The target is an Smr domain-containing protein from Polynucleobacter, possibly a single domain of it, and the site is mainly a stretch of helix, the loop that follows, and the nearby C-terminal tail.

Target sequence: MCGNPRQFTLRECPYCGESDFLSDAEARVKAFTINLELGLPTIDEAFSRFEHYLTRLEKTGIRLLKVIHGQGSAGQTGKIKKAFRDAMDYGKWSNAIAEVYYGEALKPGLSGLEEFRKSHPSLVKGITLDMQGNSGITLLILFKDY

Starting minibinder, 78 residues: ESREARVKRAIIEELRRHMRLVMAIQRRAKRRMYEYAEAGDEEEYERAARLFYYADRLNSALWDIYQRVKRELEELLA

A model of the two together, with the target as the first chain:
């Protein structure tokens, strides 16, 4: 039996009306997707888009953020990836972002996926096949809201 | 490359090192906030929260300086 109020987004048990911590955690496991390369924006426009979503996601309980920035082989998408990952490495939004995992390291047998499983076992279900080995994405773990 | 460019590269590397350190401090402070919230220790929670927010303000300042020095280096090399 749950002892605490839950967010309304949890599915209520049809037999007892119960919502519990597992249901709450499961509702928040799916990654929210942000596409920074959509519309071929400037770096400033891409960063503004990302900041807009960080603000919208505040207090929503979402823990995983899938950021699509492109593989960076050429052109504007290469600049977006490079700038975004520089921001991740050096803390532009470190007040909101607890952990950063590059998609190419999220493969079975690589340290990124193994560290993710060790550190955040409750969030592993949020890693989808399209992320694994994908240098065009970066996966973020957001700080838990209160 | 010019002496000025070498100096700016060195400053960039120092800023990167310091920003990584501040990020680590901030993450540790946040973990302590979670722990103290669960324990009901309000005094230690608020102490950790102050450190978290001071680290946030420092990180913002370091990021702004870092971006400025990077732009200056790019202009110098153009």
């Amino acid at each position: 039996m749950c002892g605490n109020p839950r967010q309304f987004t949890l599915r209520e048990c049809p037999y007892c009306g119960e919502s519990d911590f597992l249901s709450d955690a499961e509702a928040r496991v799916k990654a929210f997707t942000i596409n920074l390369e959509l519309g071929l924006p400037t770096i400033d426009e891409a960063f503004s888009r990302f900041e807009h979503y960080l603000t919208r996601l505040e207090k929503t309980g979402i823990r995983l953020l899938k950021v699509i920035h492109g593989q960076g082989s050429a052109g504007q998408t290469g600049k977006i990836k490079k700038a975004f990952r520089d921001a991740m490495d050096y803390g532009k939004w470190s007040n909101a972002i607890a952990e950063v995992y590059y998609g190419e390291a999220l493969k079975p047998g690589l340290s990124g996926l193994e560290e993710f499983r060790k550190s955040h076992p409750s969030l592993v279900k949020g890693i989808t096949l399209d992320m694994q080995g994908n240098s065009g994405i970066t996966l973020l773990i957001l700080f838990k809201d209160y | 490359e010019s002496r000025e460019a070498r100096v700016k590269r060195a400053i960039i590397e120092e800023l990167r090192r310091h920003m990584r350190l501040v990020m680590a401090i901030q993450r540790r402070a946040k973990r302590r906030m979670y722990e103290y919230a669960e324990a009901g220790d309000e005094e230690e929670y608020e102490r950790a929260a102050r450190l978290f927010y001071y680290a946030d303000r420092l990180n913002s300042a370091l990021w702004d300086i870092y971006q400025r020095v990077k732009r200056e280096l790019e202009e110098l090399l153009a």

Two binder helices face the target, meeting Asp86 to Tyr90 in its helix, Gly91 to Asn95 in its loop, and Phe143 to Tyr146 in its tail. All structures and effects on binding described here are computed, and none has been tested experimentally.

The first variant changes Gln26 to Met in binder helix 1, where the glutamine hydrogen-bonds to target Ser94. Once this replacement is made, the predicted interaction is about as strong as before. Methionine lies against target Ser94 and Asn95, perhaps making up in packing for the lost bond. The starting design remains the running best.

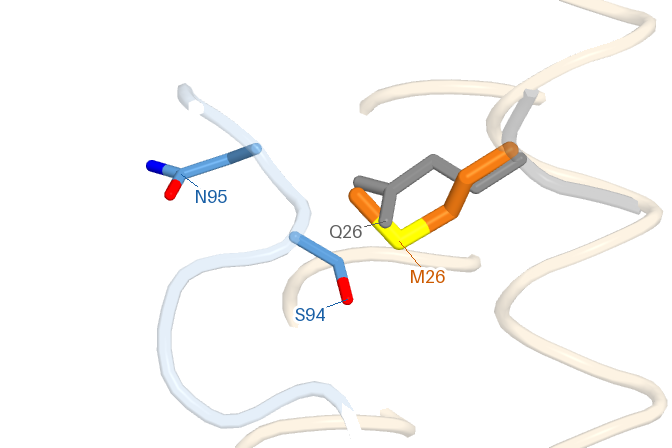
Gln26 to Met beside target Ser94 and Asn95, with the old side chain gray, the new one orange and target residues blue. Here and below, any dashes link polar atoms that lie close in one sampled model; the description keeps to bonds found in a majority of the models.

Binder Tyr34, in helix 1, hydrogen-bonds to the backbone of target Lys144 and rests against that residue and Tyr146. Changing Tyr34 to Phe leaves predicted binding essentially as is, and tyrosine stays. The new ring touches target Lys144 and Asp145. New polar contacts, from binder Arg27 to the target's Ile97 backbone and from binder Lys30 to Asp145, may offset the missing hydroxyl.

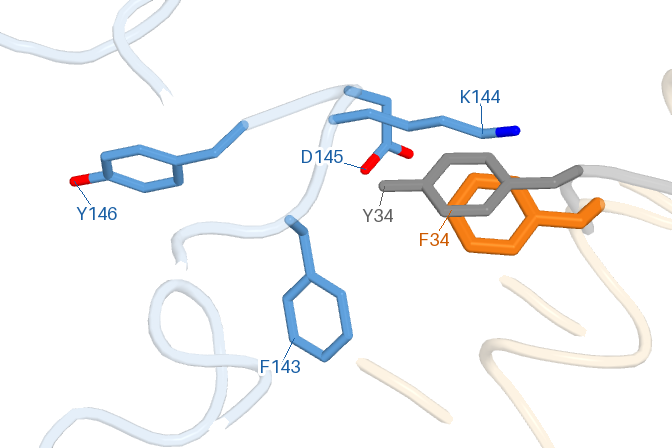
Tyr34 to Phe beside target Phe143, Lys144, Asp145 and Tyr146.

Arg16 to His and Phe52 to Ile alter both binder helices, where the arginine touches target Tyr90 and the phenylalanine touches Asn95 and Phe143. The pair greatly weakens predicted binding. The variant cannot be placed reliably on the target, and neither replacement can be blamed separately.

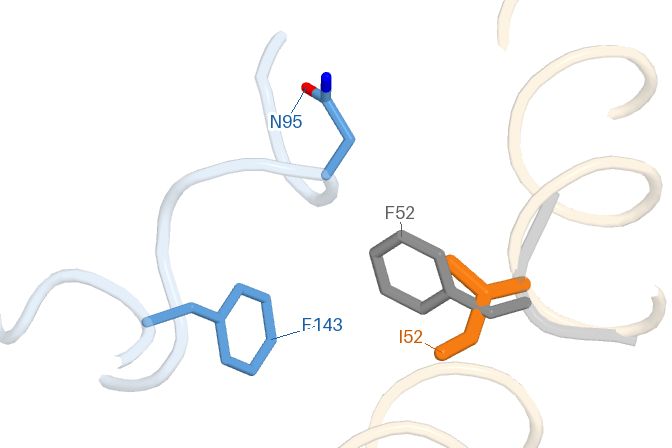
Phe52 to Ile, overlaid on the earlier pose, near target Asn95 and Phe143.

Arg27 to Lys and Glu38 to Asp both fall in helix 1, where Arg27 only grazes target Ala98 and Phe143, and Glu38 has no lasting contact. Relative to the running best, they make the predicted interaction stronger, and both are carried forward. Lys27 hydrogen-bonds to the backbone of target Ala98, while Asp38 touches and hydrogen-bonds to target Tyr146. Each keeps its charge on a shorter side chain, which may fit better, although their contributions cannot be separated.

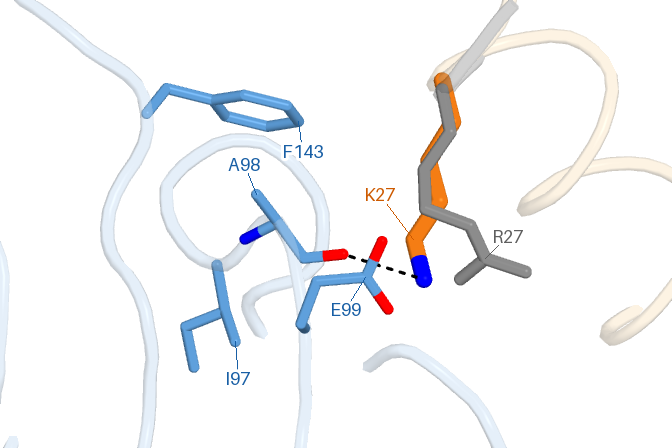
Arg27 to Lys beside target Ile97, Ala98, Glu99 and Phe143.

The next variant combines Lys30 to Met, at a helix 1 contact with target Phe143, and Trp63 to Gln, at a helix 2 contact with target Ala87 and Lys92. Against the running best, it is predicted to be far weaker, and no dependable binding arrangement emerges. Loss of the broad indole surface, the positive charge, or both could be responsible.

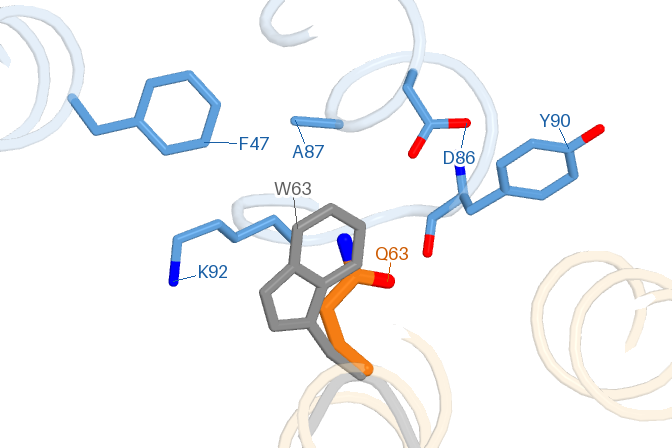
Trp63 to Gln, overlaid on the earlier pose, near target Asp86, Ala87, Tyr90 and Lys92.

Binder Phe52 rests against target Asn95 in the running best. The main effect of Phe52 to Leu alone is a much weaker predicted interaction. Leucine reaches target Ser94, Asn95 and Phe143, but the binder shifts. Although hydrogen bonds form elsewhere, binder Lys27 and Tyr34 lose theirs to the target backbone, suggesting that the flat ring helps set how the helices sit.

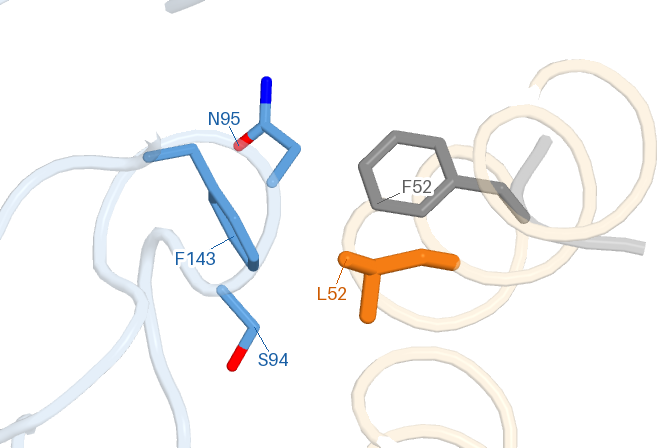
Phe52 to Leu beside target Ser94, Asn95 and Phe143.

Lys27 to Phe and Lys30 to Arg replace the binder's hydrogen-bond donor to target Ala98 and its contact with Phe143. Once they are made, the predicted interaction is severely undermined, leaving the binder's position uncertain. Phenylalanine cannot donate that bond, though the arginine may also contribute to the loss.

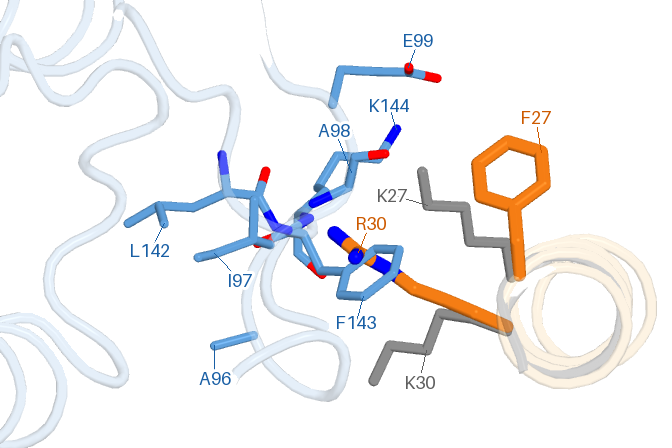
Lys27 to Phe and Lys30 to Arg, overlaid on the earlier pose, near target Ala98, Glu99 and Phe143.

Binder Arg20 in helix 1 lies against target Tyr90, and Asn59 in helix 2 hydrogen-bonds to the backbone of target Gly91. Changing Arg20 to Tyr and Asn59 to Trp sharply weakens predicted binding. Tyr20 only brushes target Asp89, whereas Trp59 covers Tyr90 through Lys92 and bonds to the Tyr90 backbone. Binder Met23 loses target Tyr90, and binder Tyr34 and Ala37 lose Tyr146, so accommodating the new rings may cost packing elsewhere.

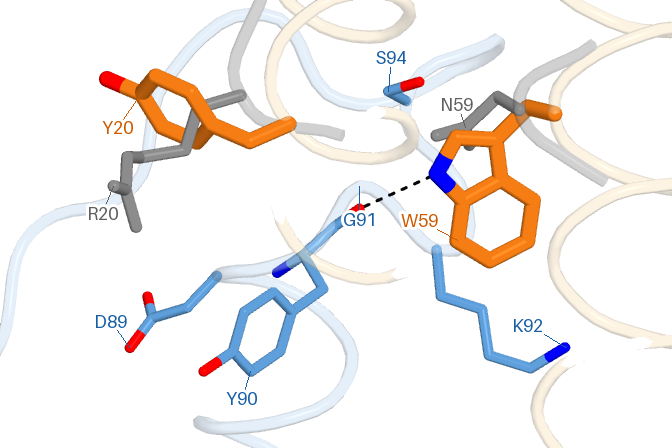
Asn59 to Trp and Arg20 to Tyr beside target Asp89, Tyr90, Gly91 and Lys92.

Lys27 to Ala trims the binder side chain that reaches the backbone of target Ala98. It greatly weakens predicted binding, and the variant has no well-defined placement. This single replacement suggests that lysine's reach, its charged tip, or both are important.

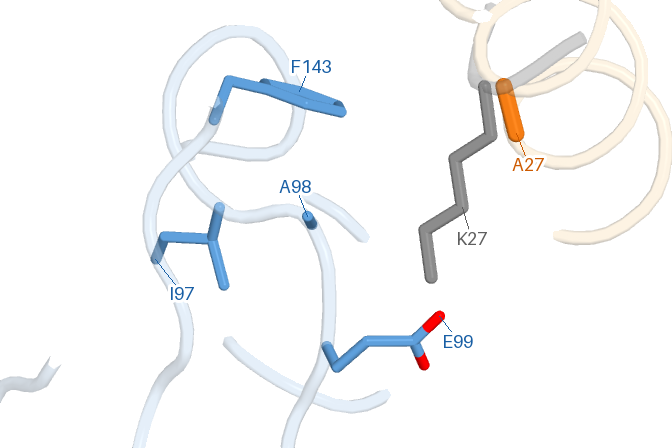
Lys27 to Ala, overlaid on the earlier pose, near target Ala98 and Glu99.

Lys30 to Trp puts a large ring where the binder's lysine lies along target Phe143. Relative to the running best, it makes the modelled interaction far weaker. No trustworthy contacts are available to explain this, but a rigid indole may not fit where a flexible, charged chain does.

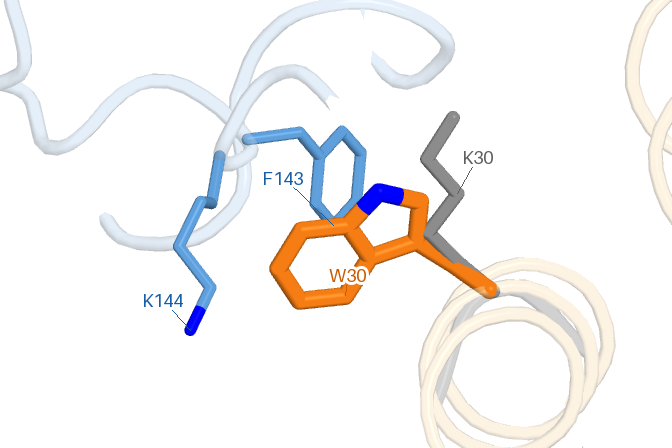
Lys30 to Trp, overlaid on the earlier pose, near target Phe143 and Lys144.

Glu13 to Ala, at a helix 1 position without lasting target contact, is paired with Gln26 to Met, at the hydrogen bond to target Ser94. Against the running best, predicted binding is roughly equivalent, and neither is kept. Ala13 stays clear of the target, while Met26 again trades the bond for packing against Ser94 and Asn95.

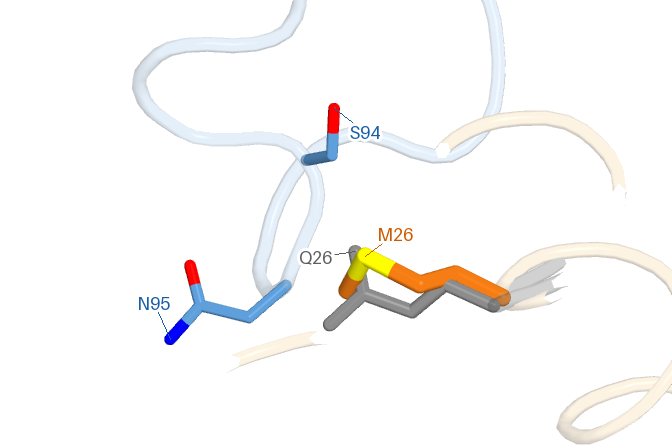
Gln26 to Met beside target Ser94 and Asn95.

Lys27 to Gln puts a neutral amide in place of the binder amine that bonds to target Ala98. The result is a much weaker predicted interaction, with no settled placement. Glutamine can also donate hydrogen bonds, so that ability alone appears insufficient without lysine's length or charge.

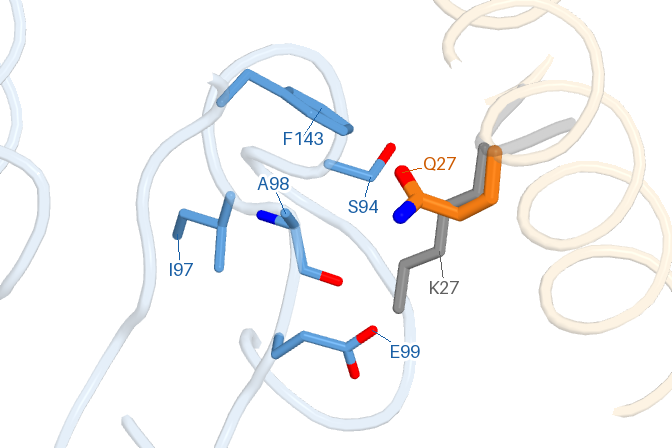
Lys27 to Gln, overlaid on the earlier pose, near target Ile97, Ala98 and Glu99.

Arg16 to Ile and Lys70 to Leu remove two binder charges, one beside target Tyr90 and the other, in helix 2, salt-bridged to target Asp86. Once both are made, the predicted interaction is heavily undermined. Ile16 still touches Tyr90, but Leu70 has no stable partner, and binder Arg20 and Met23 lose contact with Tyr90. The missing salt bridge is a plausible cause, though it is not isolated here.

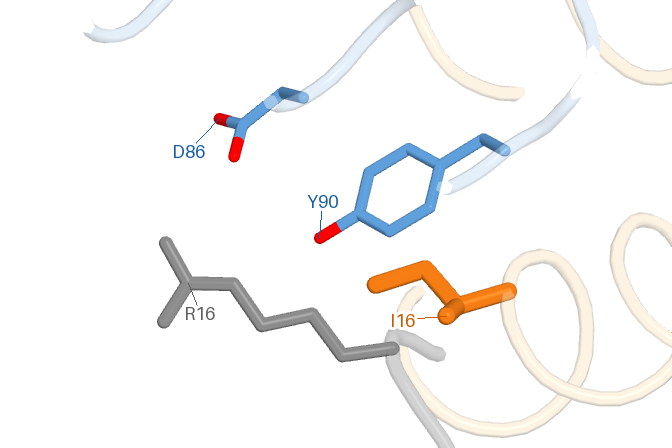
Arg16 to Ile beside target Asp86 and Tyr90.

Binder Arg20 leans on target Tyr90, and binder Trp63 on Ala87 and Lys92. Changing Arg20 to Ala and Trp63 to Gln weakens predicted binding by a wide margin, leaving no reliable view of the complex. Both variants containing Gln63 thus fare poorly, which hints at a need for the indole, but each carries a second replacement.

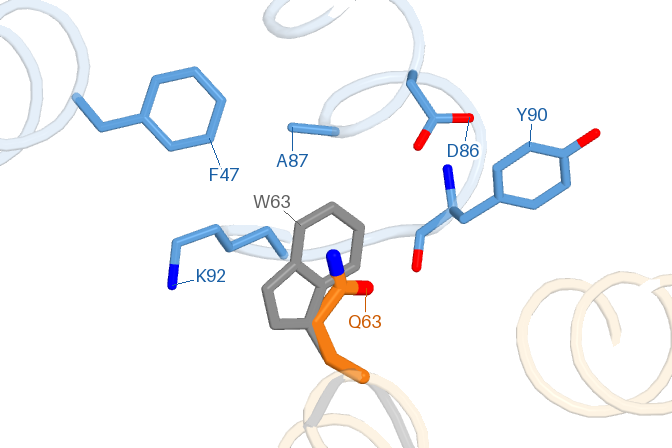
Trp63 to Gln, overlaid on the earlier pose, near target Ala87, Tyr90 and Lys92.

Gln26 to Met, at the contact with target Ser94, now accompanies Gln67 to Ile in helix 2, where the glutamine just skims target Asp86. The pair improves predicted binding and is carried forward. Met26 lies against Ser94 and Asn95, and Ile67 makes no persistent contact. Binder Arg71 gains a salt bridge to target Asp44, while binder Tyr66 loses its packing with Tyr90. Since Met26 was neutral earlier, Ile67 or the combination probably matters, perhaps indirectly.

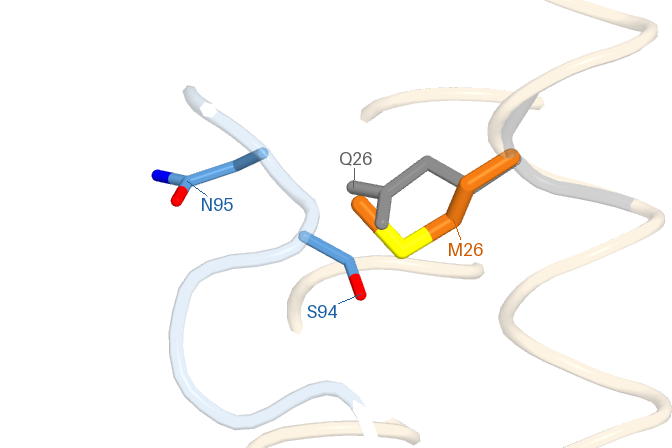
Gln26 to Met near target Ser94 and Asn95, with the old binder overlaid on the new pose.

Asn59 to Lys lengthens the helix 2 side chain that hydrogen-bonds to the backbone of target Gly91. Relative to the running best, it makes the predicted interaction stronger, and it is retained. Lys59 runs along target Gly91 and Lys92 and hydrogen-bonds to the Lys92 backbone and to Asn95, while binder Phe52 regains target Phe143. A long, flexible donor seems well suited to this loop's oxygen atoms.

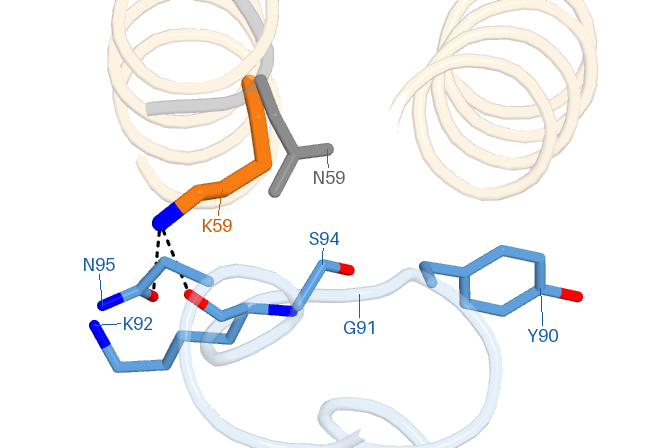
Asn59 to Lys beside target Gly91, Lys92 and Asn95.

Arg16 to Gln and Val22 to Ser alter helix 1, where Arg16 now forms a salt bridge with target Asp86 besides touching Tyr90, and Val22 has no regular target partner. Against the running best, the variant is predicted to be weaker. Gln16 touches and hydrogen-bonds to Tyr90, but the salt bridge is gone and, despite gains elsewhere, binder Asp56 and Lys59 lose target Asn95. The lost charge may matter, as may a less stable helix with serine.

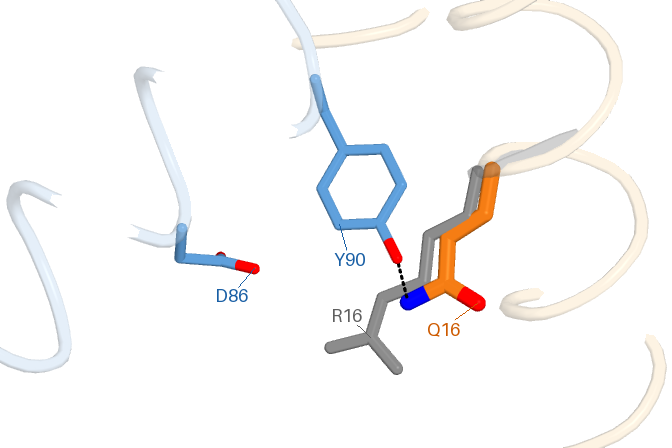
Arg16 to Gln beside target Asp86 and Tyr90.

Asp56 to Trp and Lys70 to Phe place aromatic rings in helix 2, at the contact with target Asn95 and the salt bridge to Asp86. Their joint effect is a far weaker predicted interaction, with the binder's position unresolved. Crowding at the loop and loss of the charge pair are both possible reasons.

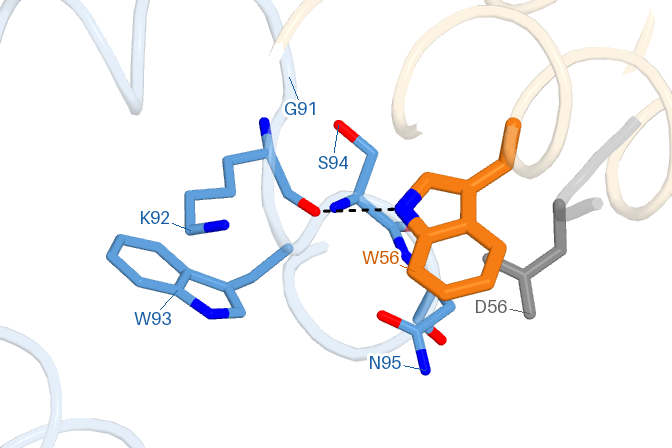
Asp56 to Trp beside the target loop from Gly91 to Asn95.

The best design overall carries Gln26 to Met, Arg27 to Lys, Glu38 to Asp, Asn59 to Lys and Gln67 to Ile. It is predicted to bind far better than the start, with a confidently modelled interface.

Final sequence: ESREARVKRAIIEELRRHMRLVMAIMKRAKRRMYEYADAGDEEEYERAARLFYYADRLKSALWDIYIRVKRELEELLA

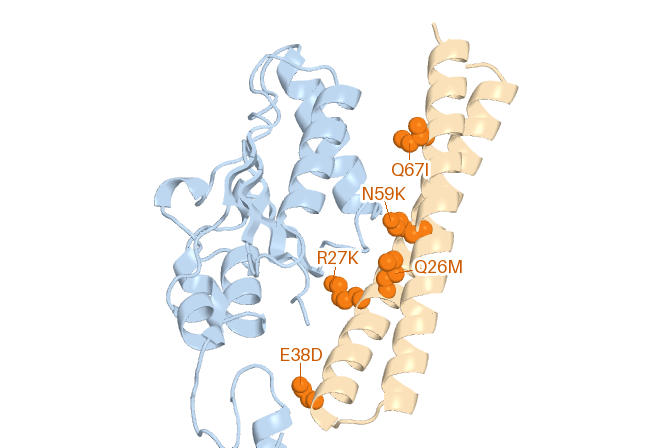
The final complex, with the target pale blue, the binder pale orange and side chains that differ from the start as orange spheres.

The predictions favor a binder that surrounds target Tyr90 with long or aromatic side chains, here Arg16, Met19, Arg20, Met23 and Tyr66, with Trp63 alongside on target Ala87 and Lys92. They also favor positive charges opposite the target's acids: binder Arg16 and Lys70 at Asp86, and binder Lys27, which in the final model pairs with Glu99. At the loop, the preferred binder residues are a flexible donor, Lys59, and an aromatic ring, Phe52. Binder Lys30 and Tyr34 cover the tail, with phenylalanine tolerated at position 34, just as either glutamine or methionine serves at 26.

Single replacements argue against alanine or glutamine at binder position 27, tryptophan at 30 and leucine at 52. With less certainty, because the changes come in pairs, the predictions also disfavor removing Trp63, stripping the charges at 16, 20 and 70, or pressing bulky rings against the loop from 56 and 59.